The target was a plasmid stabilization system protein of the RelE/ParE family, from Lachnospiraceae. Its binding site was a largely helical surface bearing both charged and hydrophobic side chains.

Target sequence: MIYNIISTEEMEILLDECIRYLIFKLKNKGAAQHLLEGVSQIYDMLETNPYVYKISQDYFMKSFEYHEAKVTGMDYVIIYKIVDKNVYILGIFHTLENYENKIRLFWKKDIF

Starting antibody Fv: VH: EVQLVESGGGLVQPGGSLRLSCAASGYDFSRGFTHWVRQAPGKGLEWIGEIEARYLFTNYADSVKGRFTISADTSKNTAYLQMNSLRAEDTAVYYCARGKFLFAFDYWGQGTLVTVSS VL: DIQMTQSPSSLSASVGDRVTITCRASQSGRFFLHWYQQKPGKAPKLLIKYANQLESGVPSRFSGSRSGTDFTLTISSLQPEDFATYYCQQSNIWSHTFGQGTKVEIK

Predicted starting complex, target first:
């Protein structure tokens, strides 16, 4: 079965911020390219195997069945949900930030 | 409304120079990339370079590297393409485009024609 | 440099036909792919981003897909306004490359 991958506006904003930080603050285009390749690999996996990544252990995210996909070899996590044939990519976060609280704030602002 | 407007095209002799402008409006010019893409008469699209306006980072295609320079003035929301040592094969319509997330070019100008001929 | 091979270079079709255009990448998994439509005398228009996500306002008869290094743009039922030249674009941090273009003409 093939799922439709939908990058939300928030995902696009968050990924752009990660990429710009790597390129311009850290001066590391190689890491930026590696992150983009890792995101692409996750998108490819989700088209056919969206349940391969586990549901979050965070109480709030678990209650909405949000999944966490870790980018291989990097400290980034993609948060997504599955609705019928659609996979909504909700955001990307550094694993060391408090992304659970950011997601709760997005929910309160009716972002997701 | 997002707009990009190229200007500065014209007729120039081989070996000459020309400067193109790309005036941007309706968005934060300092975020993302501005790209230059050209199209020779009857031919396909060729990406030739980019600038990120906040940090003035540039990148060029091999076909123009060393001859073309991209710059930007954020106070004017304008990117520039300085073309030097022009050749007949540089004859094309020159577009500027806004680069968005993952380098999708979502807004384009209408183009300005550069003709390099004796 | 990353190379895109776009095929066919041109095709003739009638209104209502299914049209398929293919771009093949020289390498897998290292770039993002987008599709553009260009009408004579006009700038290109973004149709599909990230291989398969339609840009806002693009009719649902357009679709994109990927199989390995092969990317496909499909028009399920060609309309009069779809006669144009179509380009794929491959991008990464280092470079941006367009396919050669496919001209879709009235049969």
């Amino acid at each position: 079965m093939i799922y439709n991958i939908i990058s939300t506006e928030e995902m696009e904003i968050l990924l752009d911020e990660c990429i710009r930080y790597l390129i311009f603050k850290l001066k590391n285009k190689g890491a930026a390219q590696h992150l983009l390749e890792g995101v692409s690999q996750i998108y490819d996996m989700l088209e056919t195997n969206p349940y391969v990544y586990k549901i979050s252990q965070d109480y709030f995210m678990k209650s909405f069945e949000y999944h966490e996909a870790k980018v291989t070899g990097m400290d980034y996590v993609i948060i997504y949900k599955i609705v019928d044939k659609n996979v909504y990519i909700l955001g990307i976060f550094h694993t060391l930030e408090n992304y659970e609280n950011k997601i709760r704030l997005f929910w309160k602002k009716d972002i997701f | 409304e997002v707009q990009l407007v190229e200007s500065g095209g014209g007729l120039v002799q081989p070996g000459g120079s020309l400067r193109l402008s790309c005036a941007a409006s309706g968005y934060d010019f300092s975020r993302g990339f501005t790209h230059w893409v050209r199209q020779a008469p009857g031919k396909g699209l060729e990406w030739i370079g980019e600038i990120e306006a906040r940090y003035l980072f540039t990148n060029y295609a091999d076909s123009v590297k060393g001859r073309f320079t991209i710059s930007a003035d954020t106070s004017k929301n304008t990117a520039y393409l300085q073309m030097n040592s022009l050749r007949a094969e540089d004859t094309a319509v020159y577009y500027c485009a806004r680069g968005k997330f993952l380098f999708a070019f979502d807004y384009w100008g209408q183009g300005t024609l550069v003709t390099v001929s004796s | 440099d990353i190379q895109m091979t776009q095929s066919p270079s041109s095709l003739s079709a009638s209104v209502g036909d299914r049209v398929t255009i293919t771009c093949r990448a020289s390498q897998s998994g290292r770039f993002f792919l987008h599709w553009y439509q260009q009408k004579p005398g006009k700038a290109p228009k973004l149709l599909i981003k990230y291989a398969n996500q339609l840009e806002s306002g693009v009719p649902s008869r357009f679709s994109g897909s990927r199989s390995g290094t092969d990317f496909t743009l499909t028009i399920s039922s060609l309309q009069p306004e779809d006669f144009a030249t179509y380009y794929c674009q491959q991008s990464n941090i280092w470079s941006h490359t367009f396919g050669q273009g496919t001209k879709v003409e009235i049969k």

Residues are numbered sequentially along each chain, not by an antibody convention. Every structure and binding effect described here was computed, not measured.

In round 1, heavy-chain F101R in CDR-H3 was predicted to make the binder superior to the starting design. Phenylalanine had rested against target Glu12 and Leu15. Arginine formed salt bridges with Glu9 and Glu12 and lay along Ile13 and Asp16, suggesting that a long, positive side chain suited this acidic patch. A few contacts elsewhere were lost, but the mutation was kept.

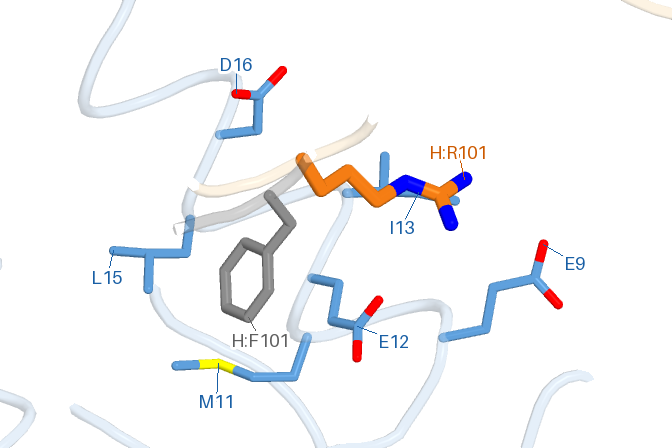
Heavy-chain F101R, with the old side chain gray, the new one orange, and target residues including Glu9, Glu12 and Asp16 blue. Here and below, any dashes link polar atoms that lie close in one sampled model; the description keeps to bonds found in a majority of the models.

In round 2, following heavy-chain F33W in CDR-H1, predicted affinity increased over the best design so far. Both the old and new rings touched target Phe24, so the contacts did not explain the gain. Tryptophan was carried forward.

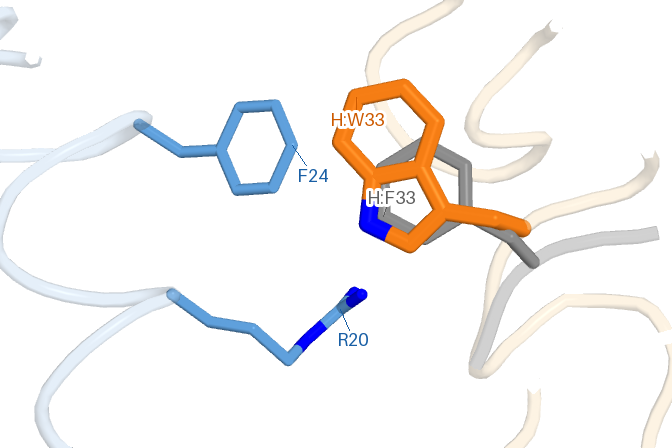
Heavy-chain F33W beside target Arg20 and Phe24.

Introduced in round 3, heavy-chain R101Y compromised the computed affinity. Tyrosine still met target Glu12 and Ile13, but its neutral ring could not replace the salt bridges to Glu9 and Glu12, a likely cause of the decline. Arginine stayed.

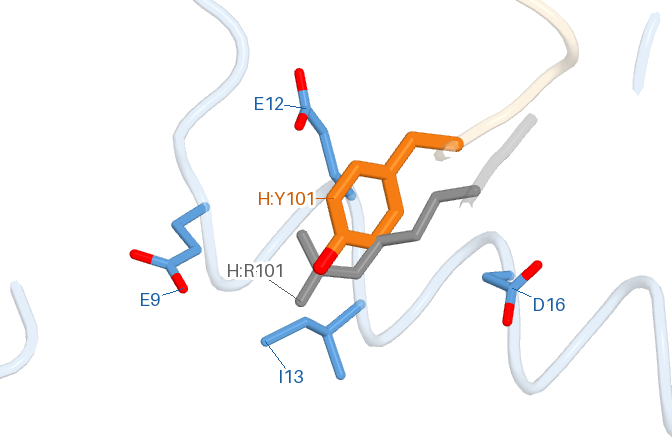
Heavy-chain R101Y with target Glu9, Glu12, Ile13 and Asp16.

Round 4 paired heavy-chain F57G in CDR-H2 with light-chain W94T in CDR-L3, making a binder expected to surpass the best design so far. Glycine gave up most of phenylalanine's contact with target Phe24. Where tryptophan had leaned on target Lys29 and Gln33, threonine touched Ile23 and hydrogen-bonded to Lys29. Elsewhere, heavy-chain Trp33 gained a hydrogen bond to target Asp16, and heavy-chain Arg31 a backbone hydrogen bond to target Arg20. Both mutations were kept, though neither could be credited alone.

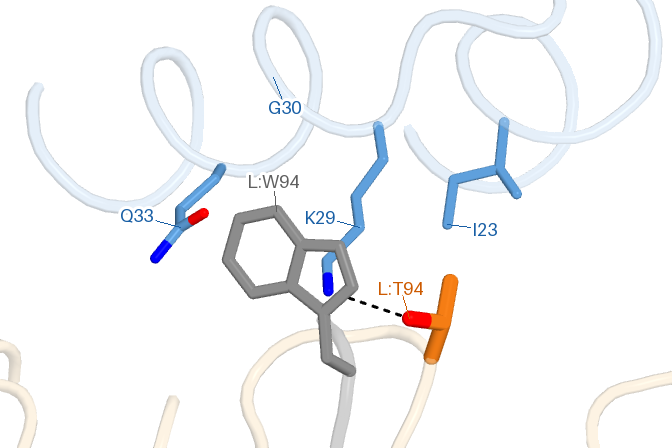
Light-chain W94T among target Ile23, Lys29, Gly30 and Gln33.

With heavy-chain E52Q in round 5, predicted affinity decreased sharply. This CDR-H2 glutamate had formed a salt bridge with target Arg20 while lying against Phe24. The variant could not be placed reliably on the target, so its contacts were unknown. Because glutamine is similar in size but neutral, the missing charge was the probable cause. The mutation was discarded.

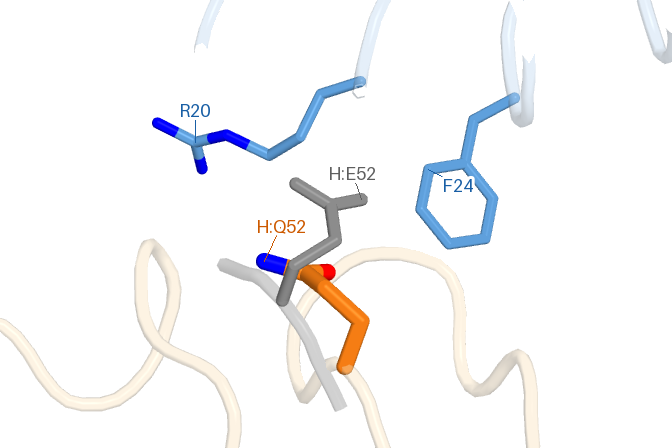
Heavy-chain E52Q with target Arg20 and Phe24.

Introduced together in round 6, heavy-chain R101V and light-chain Y50K severely compromised the modelled affinity. In the best design so far, heavy-chain Arg101 now touched target Glu12 and Ile13 without its earlier salt bridges; valine met Glu12, Leu15 and Asp16. In CDR-L2, tyrosine's hydrogen bond to target Glu12 gave way to a lysine contact with Ser40. Disturbing two partners of Glu12 may have been costly, but their effects could not be separated. Neither mutation was retained.

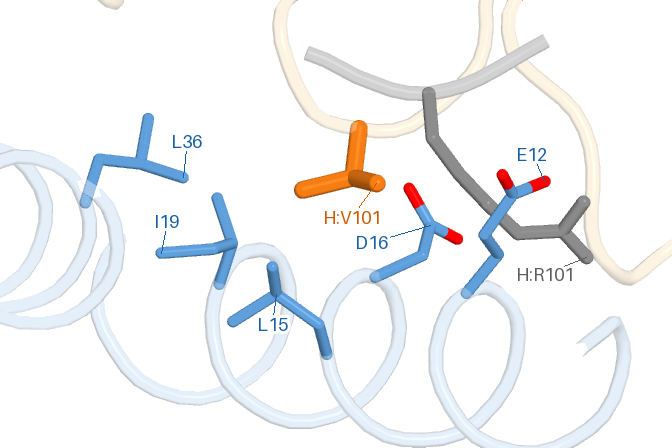
Heavy-chain R101V near target Glu12, Leu15 and Asp16, with the old binder laid onto the new pose.

In round 7, light-chain R30S in CDR-L1 was predicted to make the binder inferior to the best design so far. Arginine had formed salt bridges with target Asp44 and Glu47, touched Tyr43 and made a backbone hydrogen bond to Ser40. Serine sat by Leu36 and Glu37 instead, presumably lacking the reach and charge to hold the acidic pair. Arginine remained.

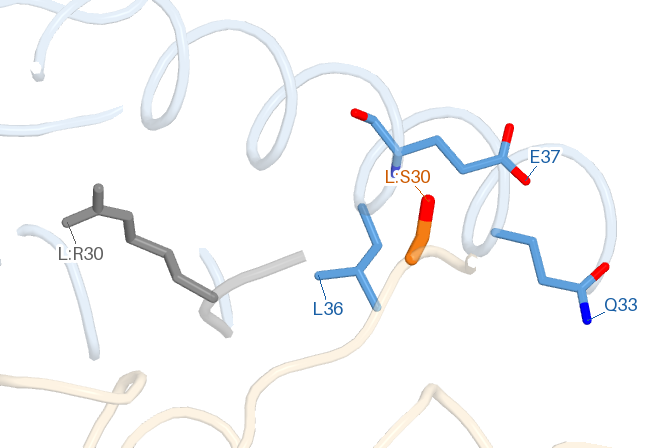
Light-chain R30S near target Gln33, Leu36 and Glu37, with the old binder superimposed on the new pose.

After light-chain I93V in round 8, computed affinity was roughly maintained. The shorter CDR-L3 side chain still reached target Ile23, Ala32 and Gln33 but lost Leu36, suggesting that this mostly hydrophobic patch tolerated a small trim. With no clear gain, isoleucine was kept.

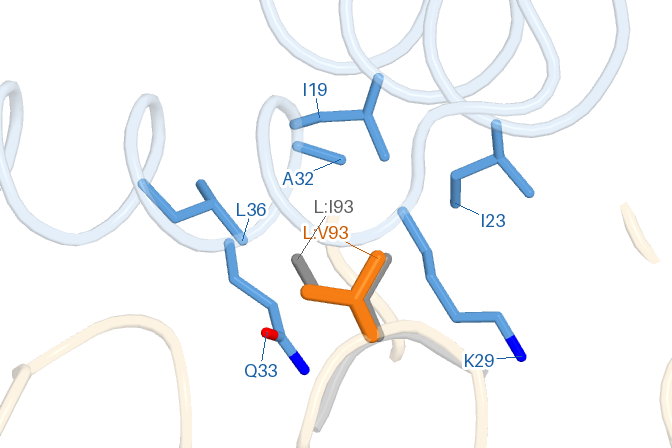
Light-chain I93V among target Ile23, Ala32, Gln33 and Leu36.

Introduced in round 9, heavy-chain G57L greatly weakened predicted binding. Glycine had only grazed target Phe24, whereas leucine pressed against Phe24 and Lys29. Meanwhile, heavy-chain Arg31 lost its bonds to target Glu17 and Arg20, and heavy-chain Trp33 its bond to Asp16. The added bulk apparently shifted the binder away from more valuable interactions, and it was rejected.

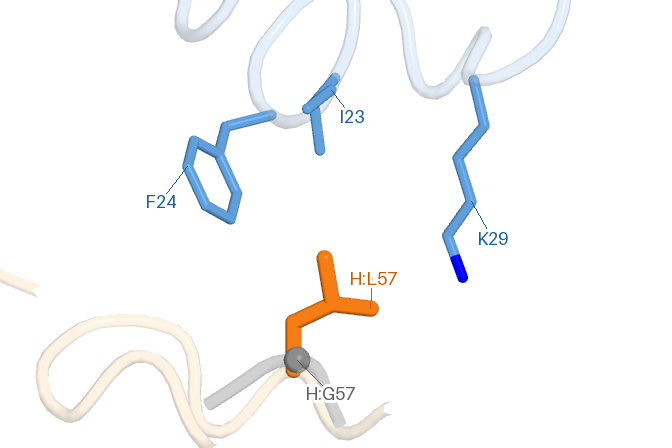
Heavy-chain G57L by target Ile23, Phe24 and Lys29, with the old binder laid onto the new pose.

Round 10 combined heavy-chain L56S with light-chain R30S, leaving the binder inferior to the best design so far in expected affinity. Neither residue at position 56 in CDR-H2 contacted the target consistently. Serine at position 30 again forfeited the salt bridges to target Asp44 and Glu47, and only brushed Leu36 and Ser40. Given round 7, R30S could account for the decline, leaving the effect of L56S uncertain. Both were dropped.

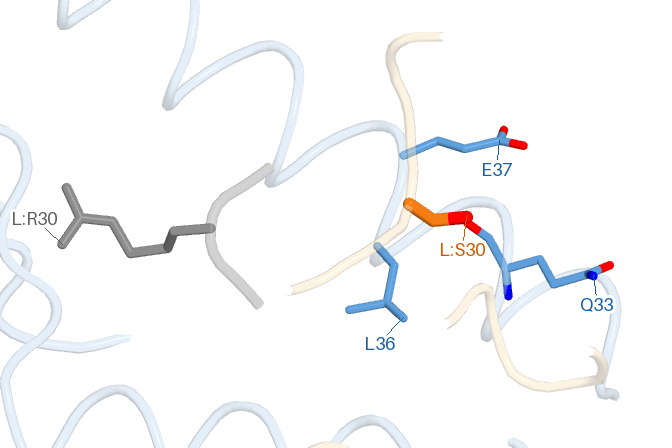
Light-chain R30S with target Gln33, Leu36 and Glu37, the old binder overlaid on the new pose.

Following heavy-chain R31Y and E52Q in round 11, modelled affinity fell steeply. Arginine in CDR-H1 had formed a salt bridge with target Glu17 and a backbone hydrogen bond to Arg20, whereas tyrosine scarcely reached Arg20. Glutamine lost the salt bridge to Arg20 and only skimmed that residue and Phe24. Since E52Q was already very damaging alone, the cost of R31Y remained unclear. Neither was kept.

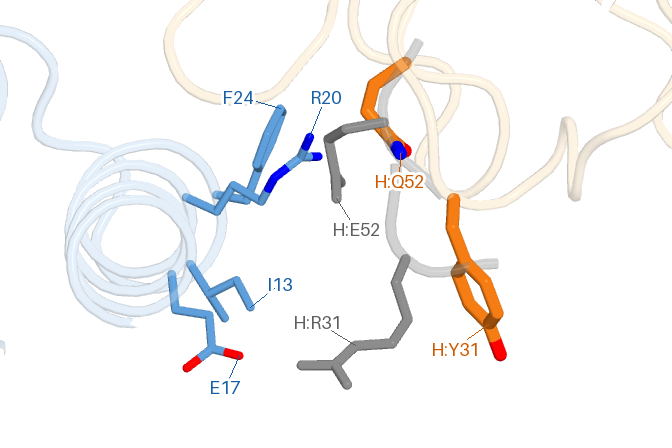
Heavy-chain R31Y and E52Q with target Ile13, Glu17, Arg20 and Phe24.

Introduced in round 12, heavy-chain E52R severely compromised the predicted affinity. No dependable bound structure emerged. The mutation removed the negative partner of target Arg20 and would probably have set two positive charges side by side. Glutamate was retained.

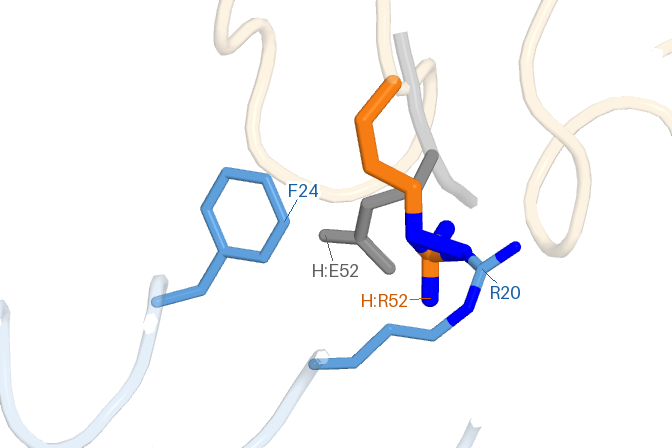
Heavy-chain E52R beside target Arg20 and Phe24.

In round 13, heavy-chain G57K was computed to make the binder far inferior to the best design so far. Lysine made fuller contact with target Phe24 than glycine had, but brought its charge near target Lys27, and heavy-chain Tyr55 lost contact with target Arg20, Tyr21 and Lys25. Repulsion may have contributed, although the similar result with neutral leucine pointed to bulk as the shared problem. Glycine stayed.

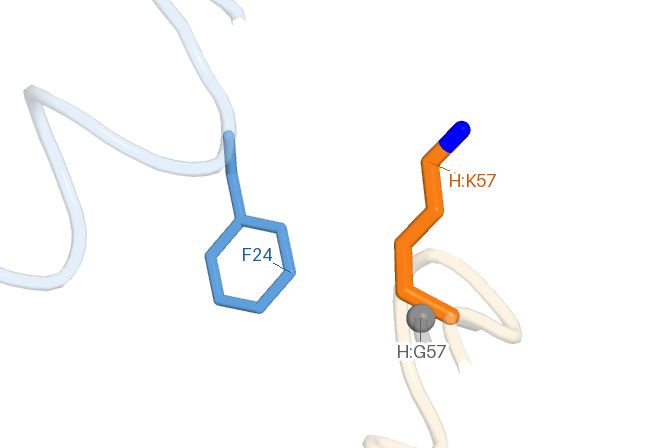
Heavy-chain G57K beside target Phe24, with the old binder laid onto the new pose.

With light-chain T94K in round 14, expected affinity decreased. Lysine still touched target Lys29 but lacked threonine's hydrogen bond to it and its contact with Ile23. A small hydroxyl-bearing side chain seemed the better neighbor for that target lysine, and threonine was kept.

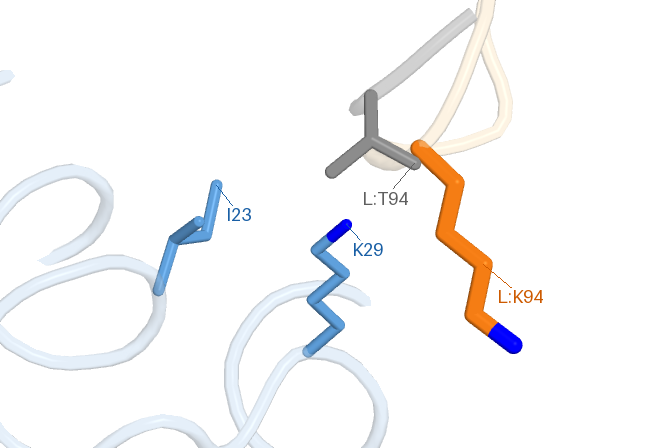
Light-chain T94K with target Ile23 and Lys29.

Introduced together in round 15, heavy-chain Y55I and N59W in CDR-H2 greatly reduced the computed affinity. Tyrosine had spanned target Arg20, Tyr21, Phe24 and Lys25, of which isoleucine retained only Phe24. Asparagine had lightly touched Phe24, whereas tryptophan lay against target Lys29, which lost its hydrogen bond to light-chain Thr94. Either mutation could have been responsible, and both were discarded.

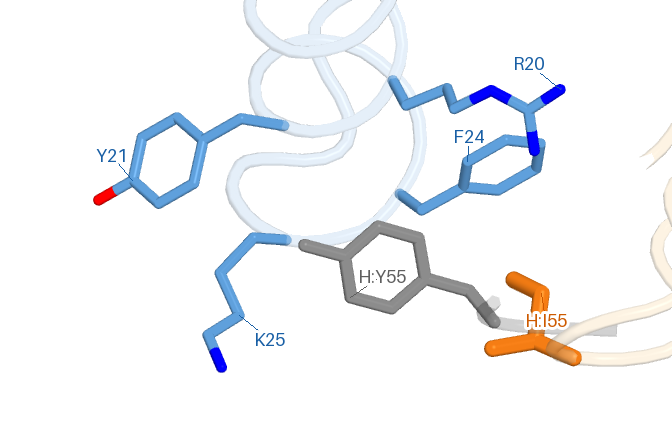
Heavy-chain Y55I among target Arg20, Tyr21, Phe24 and Lys25.

In round 16, the heavy-chain reversion W33F was predicted to make the binder inferior to the best design so far. Phenylalanine preserved the contacts with target Arg20 and Phe24 but, having no ring NH, lost the hydrogen bond to Asp16. That loss plausibly contributed, although light-chain Arg30 also changed partners. Tryptophan remained.

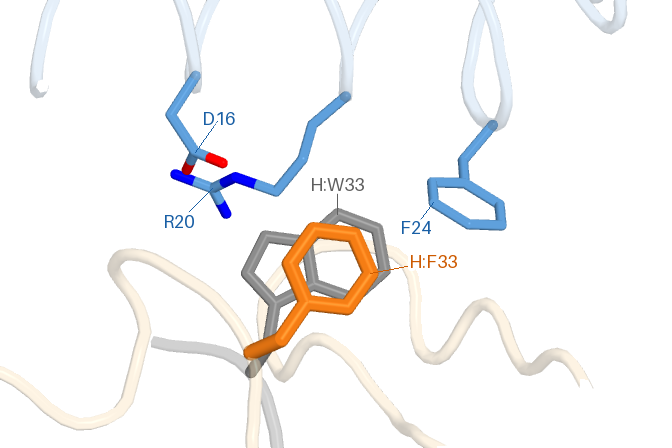
Heavy-chain W33F with target Asp16, Arg20 and Phe24.

Following heavy-chain R101N in round 17, modelled affinity decreased sharply. Asparagine touched target Glu12 but no longer Ile13, and contacts in both chains rearranged. As with the other neutral residues tried here, the absence of a long, positive side chain near the acidic patch was a likely handicap. The mutation was rejected.

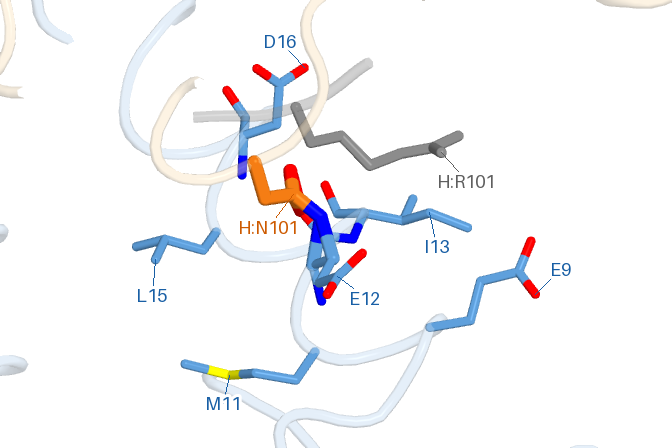
Heavy-chain R101N near target Glu9, Glu12, Ile13 and Asp16.

The best design overall came from round 4 and carried heavy-chain F33W, F57G and F101R with light-chain W94T. It was predicted to bind far better than the starting design, and its interface was modelled with confidence.

Final design: VH: EVQLVESGGGLVQPGGSLRLSCAASGYDFSRGWTHWVRQAPGKGLEWIGEIEARYLGTNYADSVKGRFTISADTSKNTAYLQMNSLRAEDTAVYYCARGKRLFAFDYWGQGTLVTVSS VL: DIQMTQSPSSLSASVGDRVTITCRASQSGRFFLHWYQQKPGKAPKLLIKYANQLESGVPSRFSGSRSGTDFTLTISSLQPEDFATYYCQQSNITSHTFGQGTKVEIK

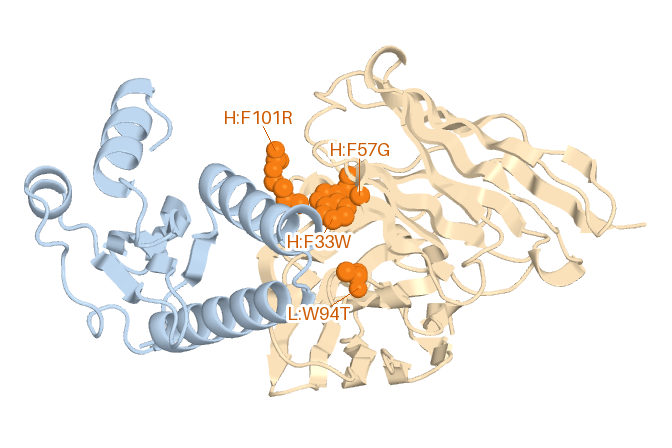
The final complex, with the target pale blue, the binder pale orange, and side chains that differ from the start as orange spheres.

The predictions favored a binder that matched the target's charges: heavy-chain Glu52 opposite Arg20, heavy-chain Arg101 beside the acidic patch around Glu12, and light-chain Arg30 reaching Asp44 and Glu47. Around target Arg20 and Phe24, they favored aromatic side chains, namely heavy-chain Trp33, which also hydrogen-bonded to Asp16, and probably heavy-chain Tyr55, which was never changed alone. Near target Ile23 and Lys29, they accepted isoleucine or valine at light-chain position 93 and preferred small, polar threonine to lysine at position 94. The changes to avoid were neutralizing or reversing the matched charges and replacing heavy-chain Gly57 with leucine or lysine, whose added local contacts came with losses elsewhere in the interface.